The starting design was a nanobody set against Ferredoxin-6 from Alphaproteobacteria, with all three CDR loops touching the target.

Target sequence: MVKINFLDKTDNLKVIEAKEGSSLLDVAKKNNIDLEGSCGGDMLCSTCHVYILSKHLNKLKKQTIEEKEILELANNLKNNSRLACQIKVTKELSGLIFSIA

Starting nanobody: AVQLQASGGGFVQPGGSLRLSCAASGFYDELTRDGWFRQAPGKEREFVSAISAFLGITYYADSVKGRFTISRDNSKNTVYLQMNSLRAEDTATYYCARQKITPGSTYSDLEEYDVWGQGTQVTVSS

None of these binders was made or assayed; all structures and outcomes were computed. Numbering is sequential along each chain and follows no antibody scheme.

The binder's Leu31, Phe54 and Leu55 gathered around target Leu7, with Phe54 also covering target Tyr51, Ile52 and Leu53. Nearby, binder Glu30 hydrogen-bonded to target Ser54. The target's Asp11 formed a salt bridge with binder Arg33, hydrogen-bonded to binder Ser52 and Tyr59, and lay against binder Ile57 and Ile101. In CDR3, Pro103 rested on target Leu13.

## Design 1

The interface after L31M/P103Y was predicted to be more stable. Binder Met31 kept leucine's contacts with target Leu7 and Ile97 and added Leu13 and Leu53, suggesting that its longer, flexible chain filled this hydrophobic patch better. Binder Tyr103 touched target Lys14 as well as Leu13. Neither substitution was isolated, and both entered the baseline, the best design so far.

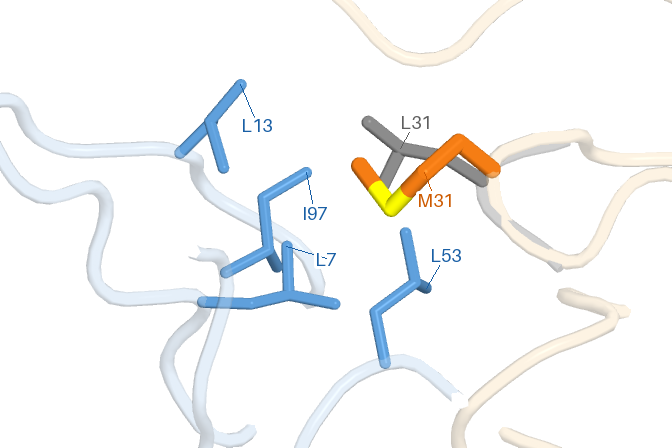
L31M is shown with the old side chain gray, the new one orange, and target Leu7, Leu13, Leu53 and Ile97 blue. Throughout, dashed lines are the polar contacts of just the one model drawn; the description keeps to bonds found in a majority of the models.

## Design 2

When introduced into this baseline, A53L/I57Y/Y59I improved predicted binding. Binder position 57 shifted from target Lys9 and Asp11 to Thr10, position 59 lost its hydrogen bonds to target Thr10 and Asp11, and position 53 still made no lasting contact. New packing of binder Leu55 on target Lys9 and binder Ile101 on target Asp11 may have compensated. All three substitutions were carried forward.

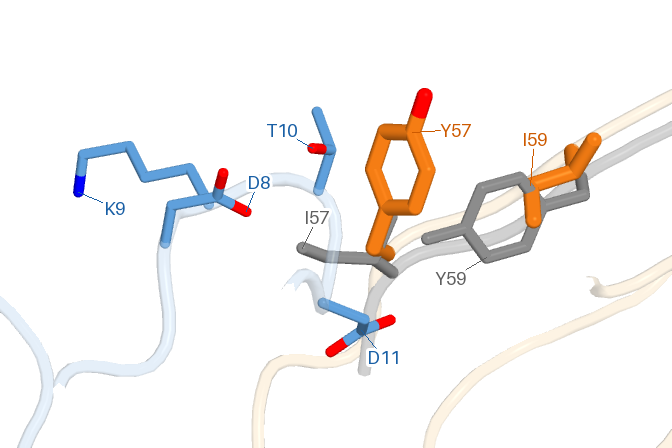
I57Y/Y59I is shown beside target Asp8, Lys9, Thr10 and Asp11.

## Design 3

The R33Y/F54V/L55K variant was judged far worse than the baseline in predicted binding, with no reliable bound arrangement. It removed the charge paired with target Asp11, shrank the side chain covering target Tyr51, and put a charge beside target Leu7. Any of these could have contributed.

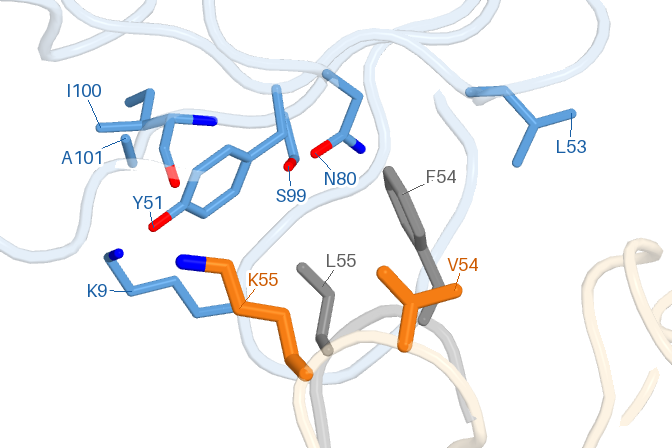
F54V/L55K is overlaid on the baseline pose near target Lys9, Tyr51 and Leu53.

## Design 4

Following L55Y/Y57E/Y103F, predicted binding was greatly reduced, and the binder could not be placed with confidence. Tyrosine may have fitted poorly where binder Leu55 had met target Leu7 and Lys9, though the side chains facing target Thr10 and Leu13 changed too.

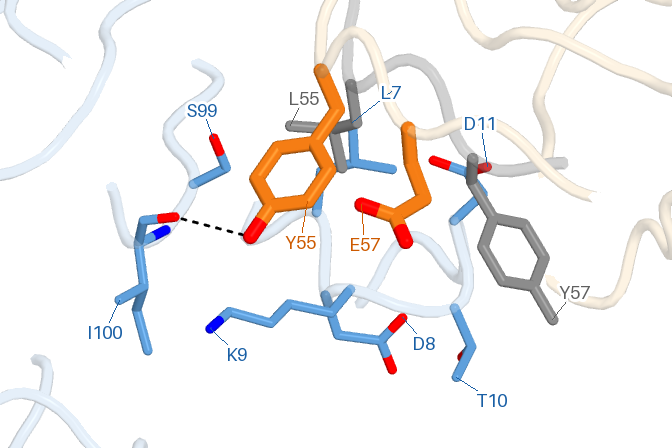
L55Y/Y57E is shown with target Leu7, Lys9, Thr10 and Asp11.

## Design 5

The modelled interface after M31Y/R33Y was far less stable, and its geometry uncertain. Tyrosine could not replace binder Arg33's salt bridge to target Asp11, and a rigid ring may have crowded the patch that binder Met31 had occupied.

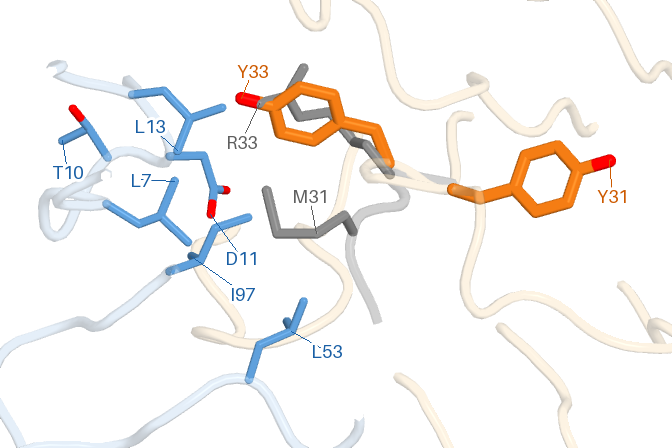
M31Y/R33Y is overlaid on the baseline pose near target Leu7, Asp11, Leu13 and Ile97.

## Design 6

Introducing L55R/Y57G/I101P severely impaired predicted binding, leaving no dependable model of the complex. The replaced side chains had lain against target Leu7, Lys9, Thr10 and Asp11. Glycine and proline might also have altered the shapes of CDR2 and CDR3.

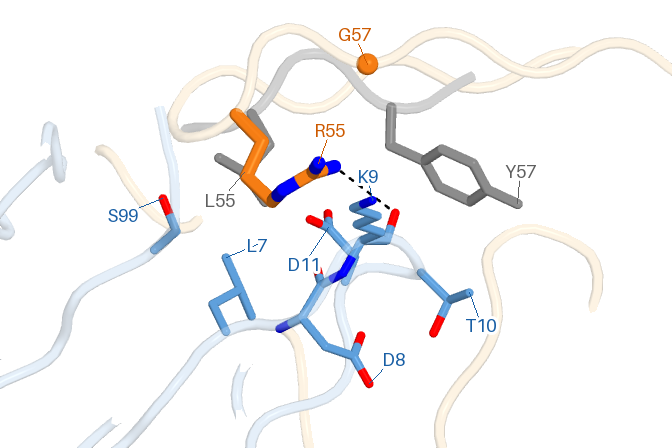
L55R/Y57G is shown beside target Leu7, Lys9 and Thr10.

## Design 7

Against the baseline, the L55Y/Y57V/Y103P variant's computed binding was far worse, and no clear binding mode emerged. It added bulk beside target Leu7 while removing the rings that had touched target Thr10 and Leu13, so crowding and lost packing were both possible.

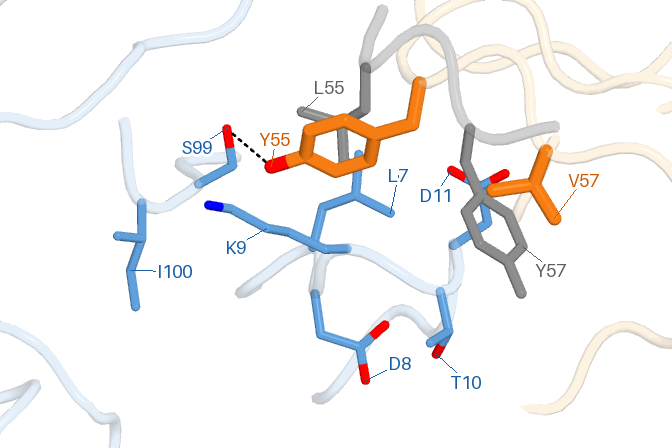
L55Y/Y57V is shown with target Leu7, Lys9 and Thr10.

## Design 8

Following R33G/L55F/I101T, predicted binding fell sharply, with no trustworthy placement. Glycine deleted the salt bridge to target Asp11, and threonine replaced an isoleucine touching that same residue. Phenylalanine kept binder position 55 hydrophobic but changed its shape.

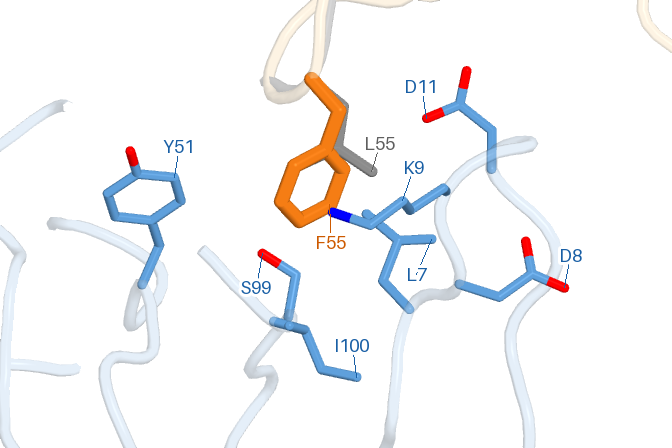
L55F is overlaid on the baseline pose near target Leu7, Lys9 and Ser99.

## Design 9

The interface after S52R/F54V/I101N was predicted to be far less stable, and its contacts could not be assigned. Arginine was perhaps too long to reproduce binder Ser52's hydrogen bond to target Asp11, despite its complementary charge. Valine probably covered less of the target than binder Phe54 had.

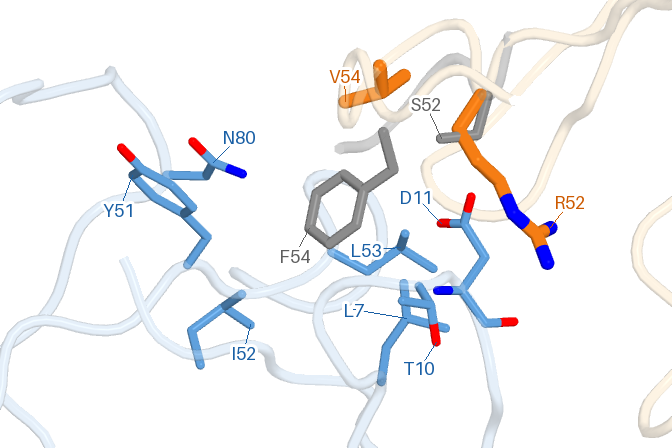
S52R/F54V is overlaid on the baseline pose near target Asp11, Tyr51, Ile52 and Leu53.

## Design 10

When introduced into the baseline, M31L/L55H/Y57V impaired predicted binding. Binder His55 hydrogen-bonded to target Asp11 but left Leu7 and Lys9, binder Leu31 lost target Leu13 and Leu53, and binder Val57 stayed on target Thr10. The binder also lost Arg33's salt bridge and the packing of Ile101 and Tyr103. New hydrogen bonds apparently did not repay these losses.

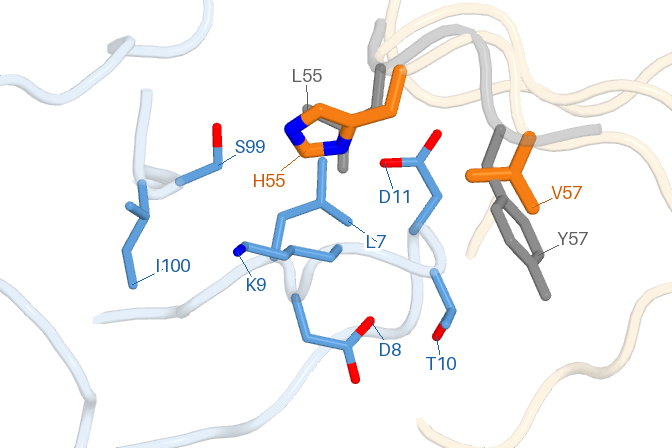
L55H/Y57V is shown beside target Leu7, Lys9, Thr10 and Asp11.

## Design 11

The L55Y/Y103K variant was judged far worse in predicted binding and had no convincing docked position. Binder Tyr57 was retained, so changing the side chains facing target Leu7, Lys9 and Leu13 was enough for a large loss.

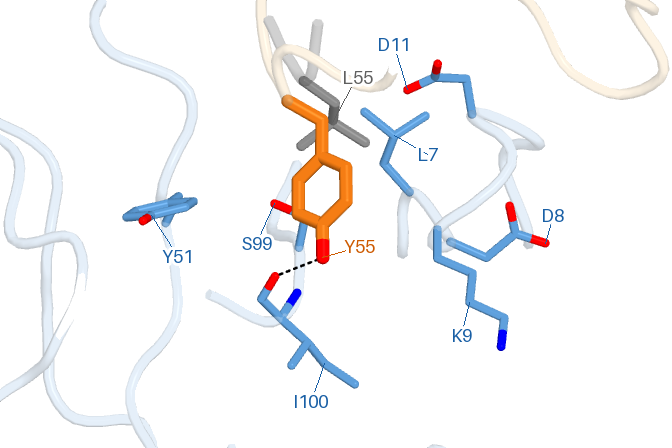
L55Y is shown with target Leu7, Lys9, Tyr51 and Ser99.

## Design 12

Following S52A/Y57R/I101V, modelled binding was greatly reduced. Binder Ala52 lacked the hydroxyl that had bonded to target Asp11, and both it and binder Val101 only grazed that residue. Binder Arg57 remained on target Thr10. Although binder Arg33 and Tyr107 gained hydrogen bonds to Asp11, the original close fit seemed to matter more.

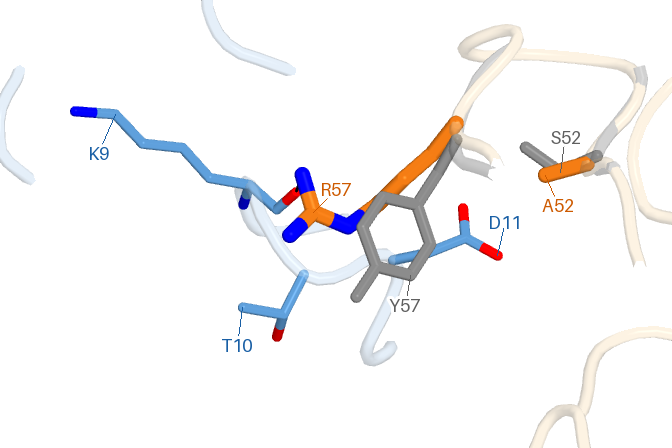
S52A/Y57R is shown beside target Lys9, Thr10 and Asp11.

## Design 13

The computed interface after S52R/F54G/Y57N was far less stable, with no well-defined pose. Losing both the ring on the target's hydrophobic patch and the serine bonded to target Asp11 plausibly weakened two anchors at once.

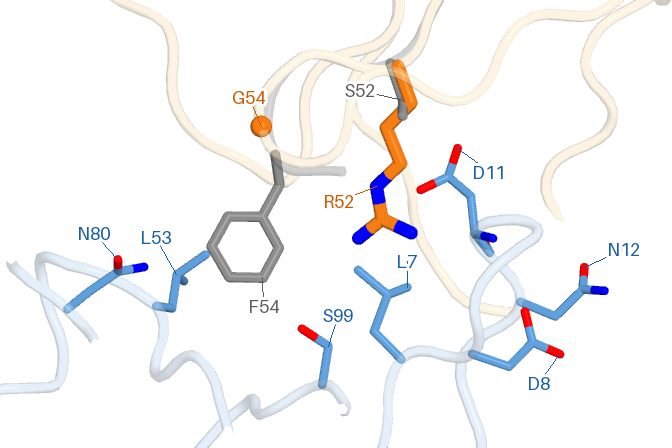
S52R/F54G is overlaid on the baseline pose near target Leu7, Asp11 and Leu53.

## Design 14

Introducing M31L/Y57V/Y103P impaired predicted binding. Binder Leu31 reached only target Leu7, binder Val57 moved from target Thr10 to Asp11, and binder Pro103 stayed on target Leu13. The salt bridge from binder Arg33 disappeared. Leucine's smaller footprint again suggested that methionine fitted better.

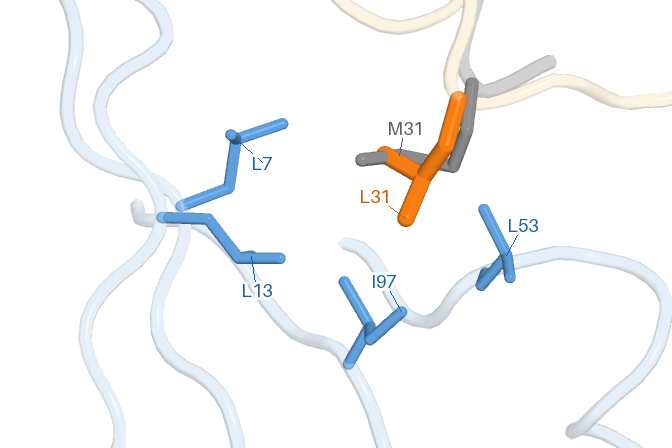
M31L is shown among target Leu7, Leu13, Leu53 and Ile97.

## Design 15

Compared with the baseline, the F54Y/Y57H variant was predicted to bind far worse, and its placement was unresolved. An added hydroxyl may have been hard to bury against target Leu7 and Leu53, although the smaller ring facing target Thr10 could also have been responsible.

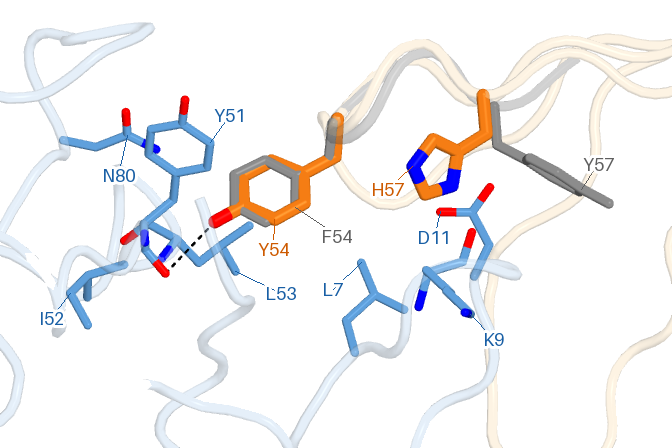
F54Y/Y57H is shown with target Leu7, Asp11, Tyr51 and Leu53.

## Design 16

Following M31L/L55Y/Y57V, predicted binding dropped steeply, without a reliable complex. This differed from design 10 only in having tyrosine for histidine at binder position 55. The larger loss suggested that, in this background, tyrosine suited the site by target Leu7 and Lys9 even less.

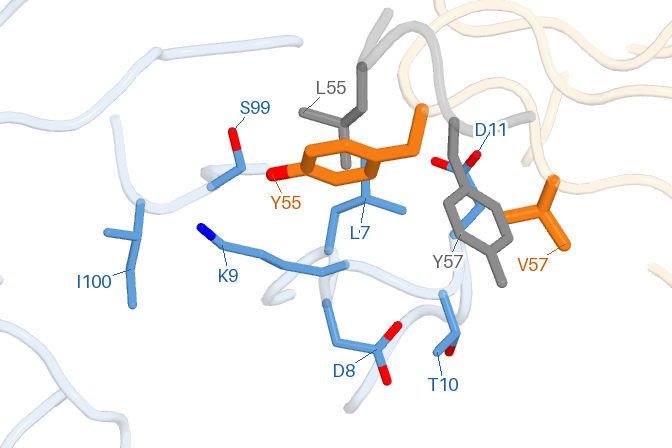
L55Y/Y57V is shown beside target Leu7, Lys9 and Thr10.

## Design 17

The interface after T32V/K100W/D109S was predicted to be more stable. None of these binder positions touched the target consistently, before or after. Binder Leu55 gained packing against target Ser99, but the contacts did not otherwise explain the improvement. All three substitutions joined the baseline.

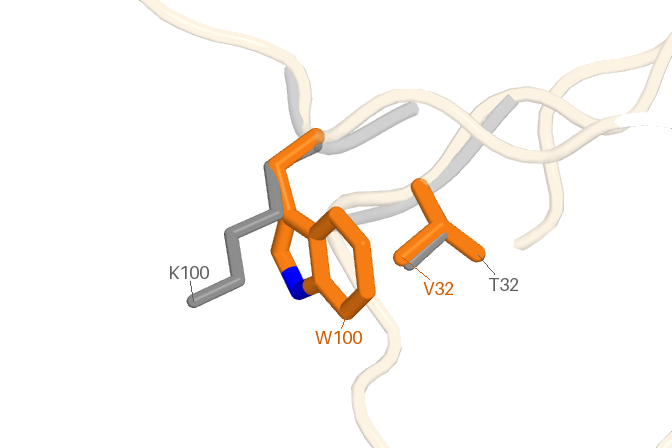
T32V/K100W is shown with no target residue close enough to draw.

## Design 18

When introduced into the new baseline, F54L/L55I/Y57F severely impaired predicted binding and left the pose in doubt. The old side chains had spanned the target from Leu53 across Leu7 to Asp11. All the replacements were hydrophobic, suggesting that exact shape, or binder Tyr57's hydroxyl, mattered too.

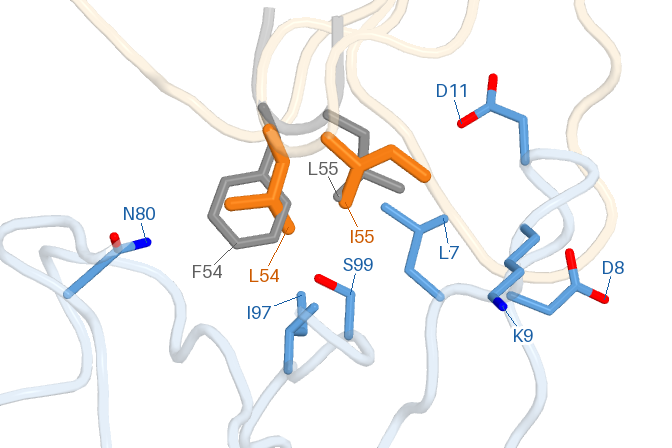
F54L/L55I is shown with target Leu7, Lys9, Ile97 and Ser99.

## Design 19

The Y57I/Y103P variant, which restored two starting residues, was judged far worse in predicted binding. In this baseline, binder Tyr103 had hydrogen-bonded to target Asn5 and touched Leu13 and Val15; proline kept only Leu13. Binder Ile57 added target Lys9 to Thr10 and Asp11, but binder Leu55 and Ile101 lost their contacts with that loop. Either reversion could have caused the drop.

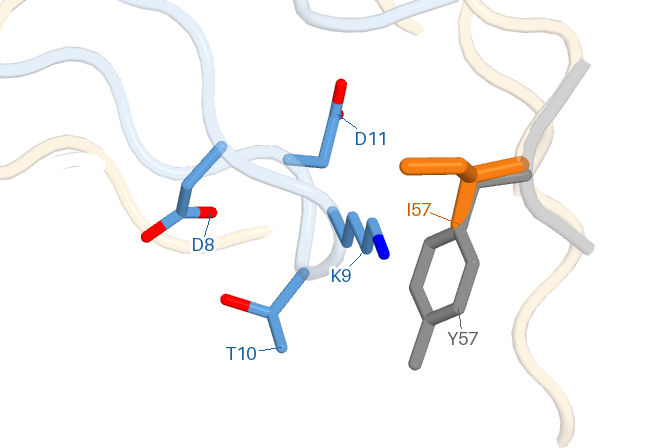
Y57I is shown beside target Asp8, Lys9, Thr10 and Asp11.

## What the predictions favored

Design 17 was the best overall, carrying L31M/T32V/A53L/I57Y/Y59I/K100W/P103Y/D109S. Its predicted binding was far better than the starting design's, and its interface was modelled with moderate confidence.

Final nanobody: AVQLQASGGGFVQPGGSLRLSCAASGFYDEMVRDGWFRQAPGKEREFVSAISLFLGYTIYADSVKGRFTISRDNSKNTVYLQMNSLRAEDTATYYCARQWITYGSTYSSLEEYDVWGQGTQVTVSS

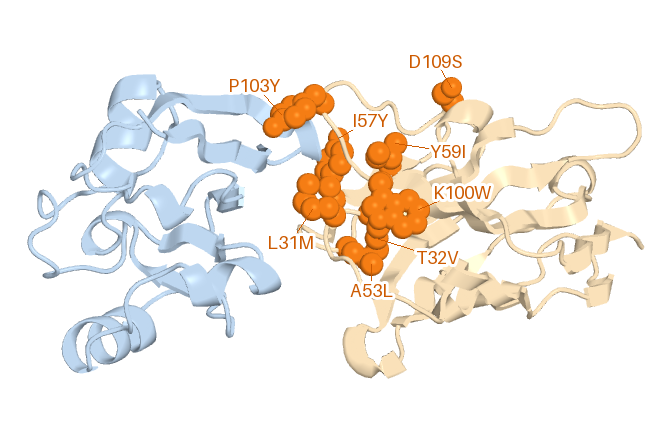
The final complex is shown with the target pale blue, the binder pale orange and the substituted side chains as orange spheres.

The predictions favored closely fitted hydrophobic side chains over target Leu7, Leu53 and Ile97: a flexible methionine at binder position 31, phenylalanine at 54 and leucine at 55. Around target Asp11, they favored the binder's positive Arg33, small hydrogen-bonding Ser52 and nonpolar Ile101. At the edges, binder Tyr57 covered target Thr10, binder Tyr103 reached target Asn5, Leu13 and Val15, and binder Glu30, never varied, bonded to target Ser54.

Substitutions always came in groups, so these preferences remained inferences. Still, every design that altered binder Arg33, Ser52, Phe54, Leu55 or Ile101, or replaced Met31, Tyr57 or Tyr103 once present, fared worse. The predictions argued against even conservative changes at binder positions 54 and 55, and against trading hydrophobic packing or the salt bridge to target Asp11 for extra hydrogen bonds.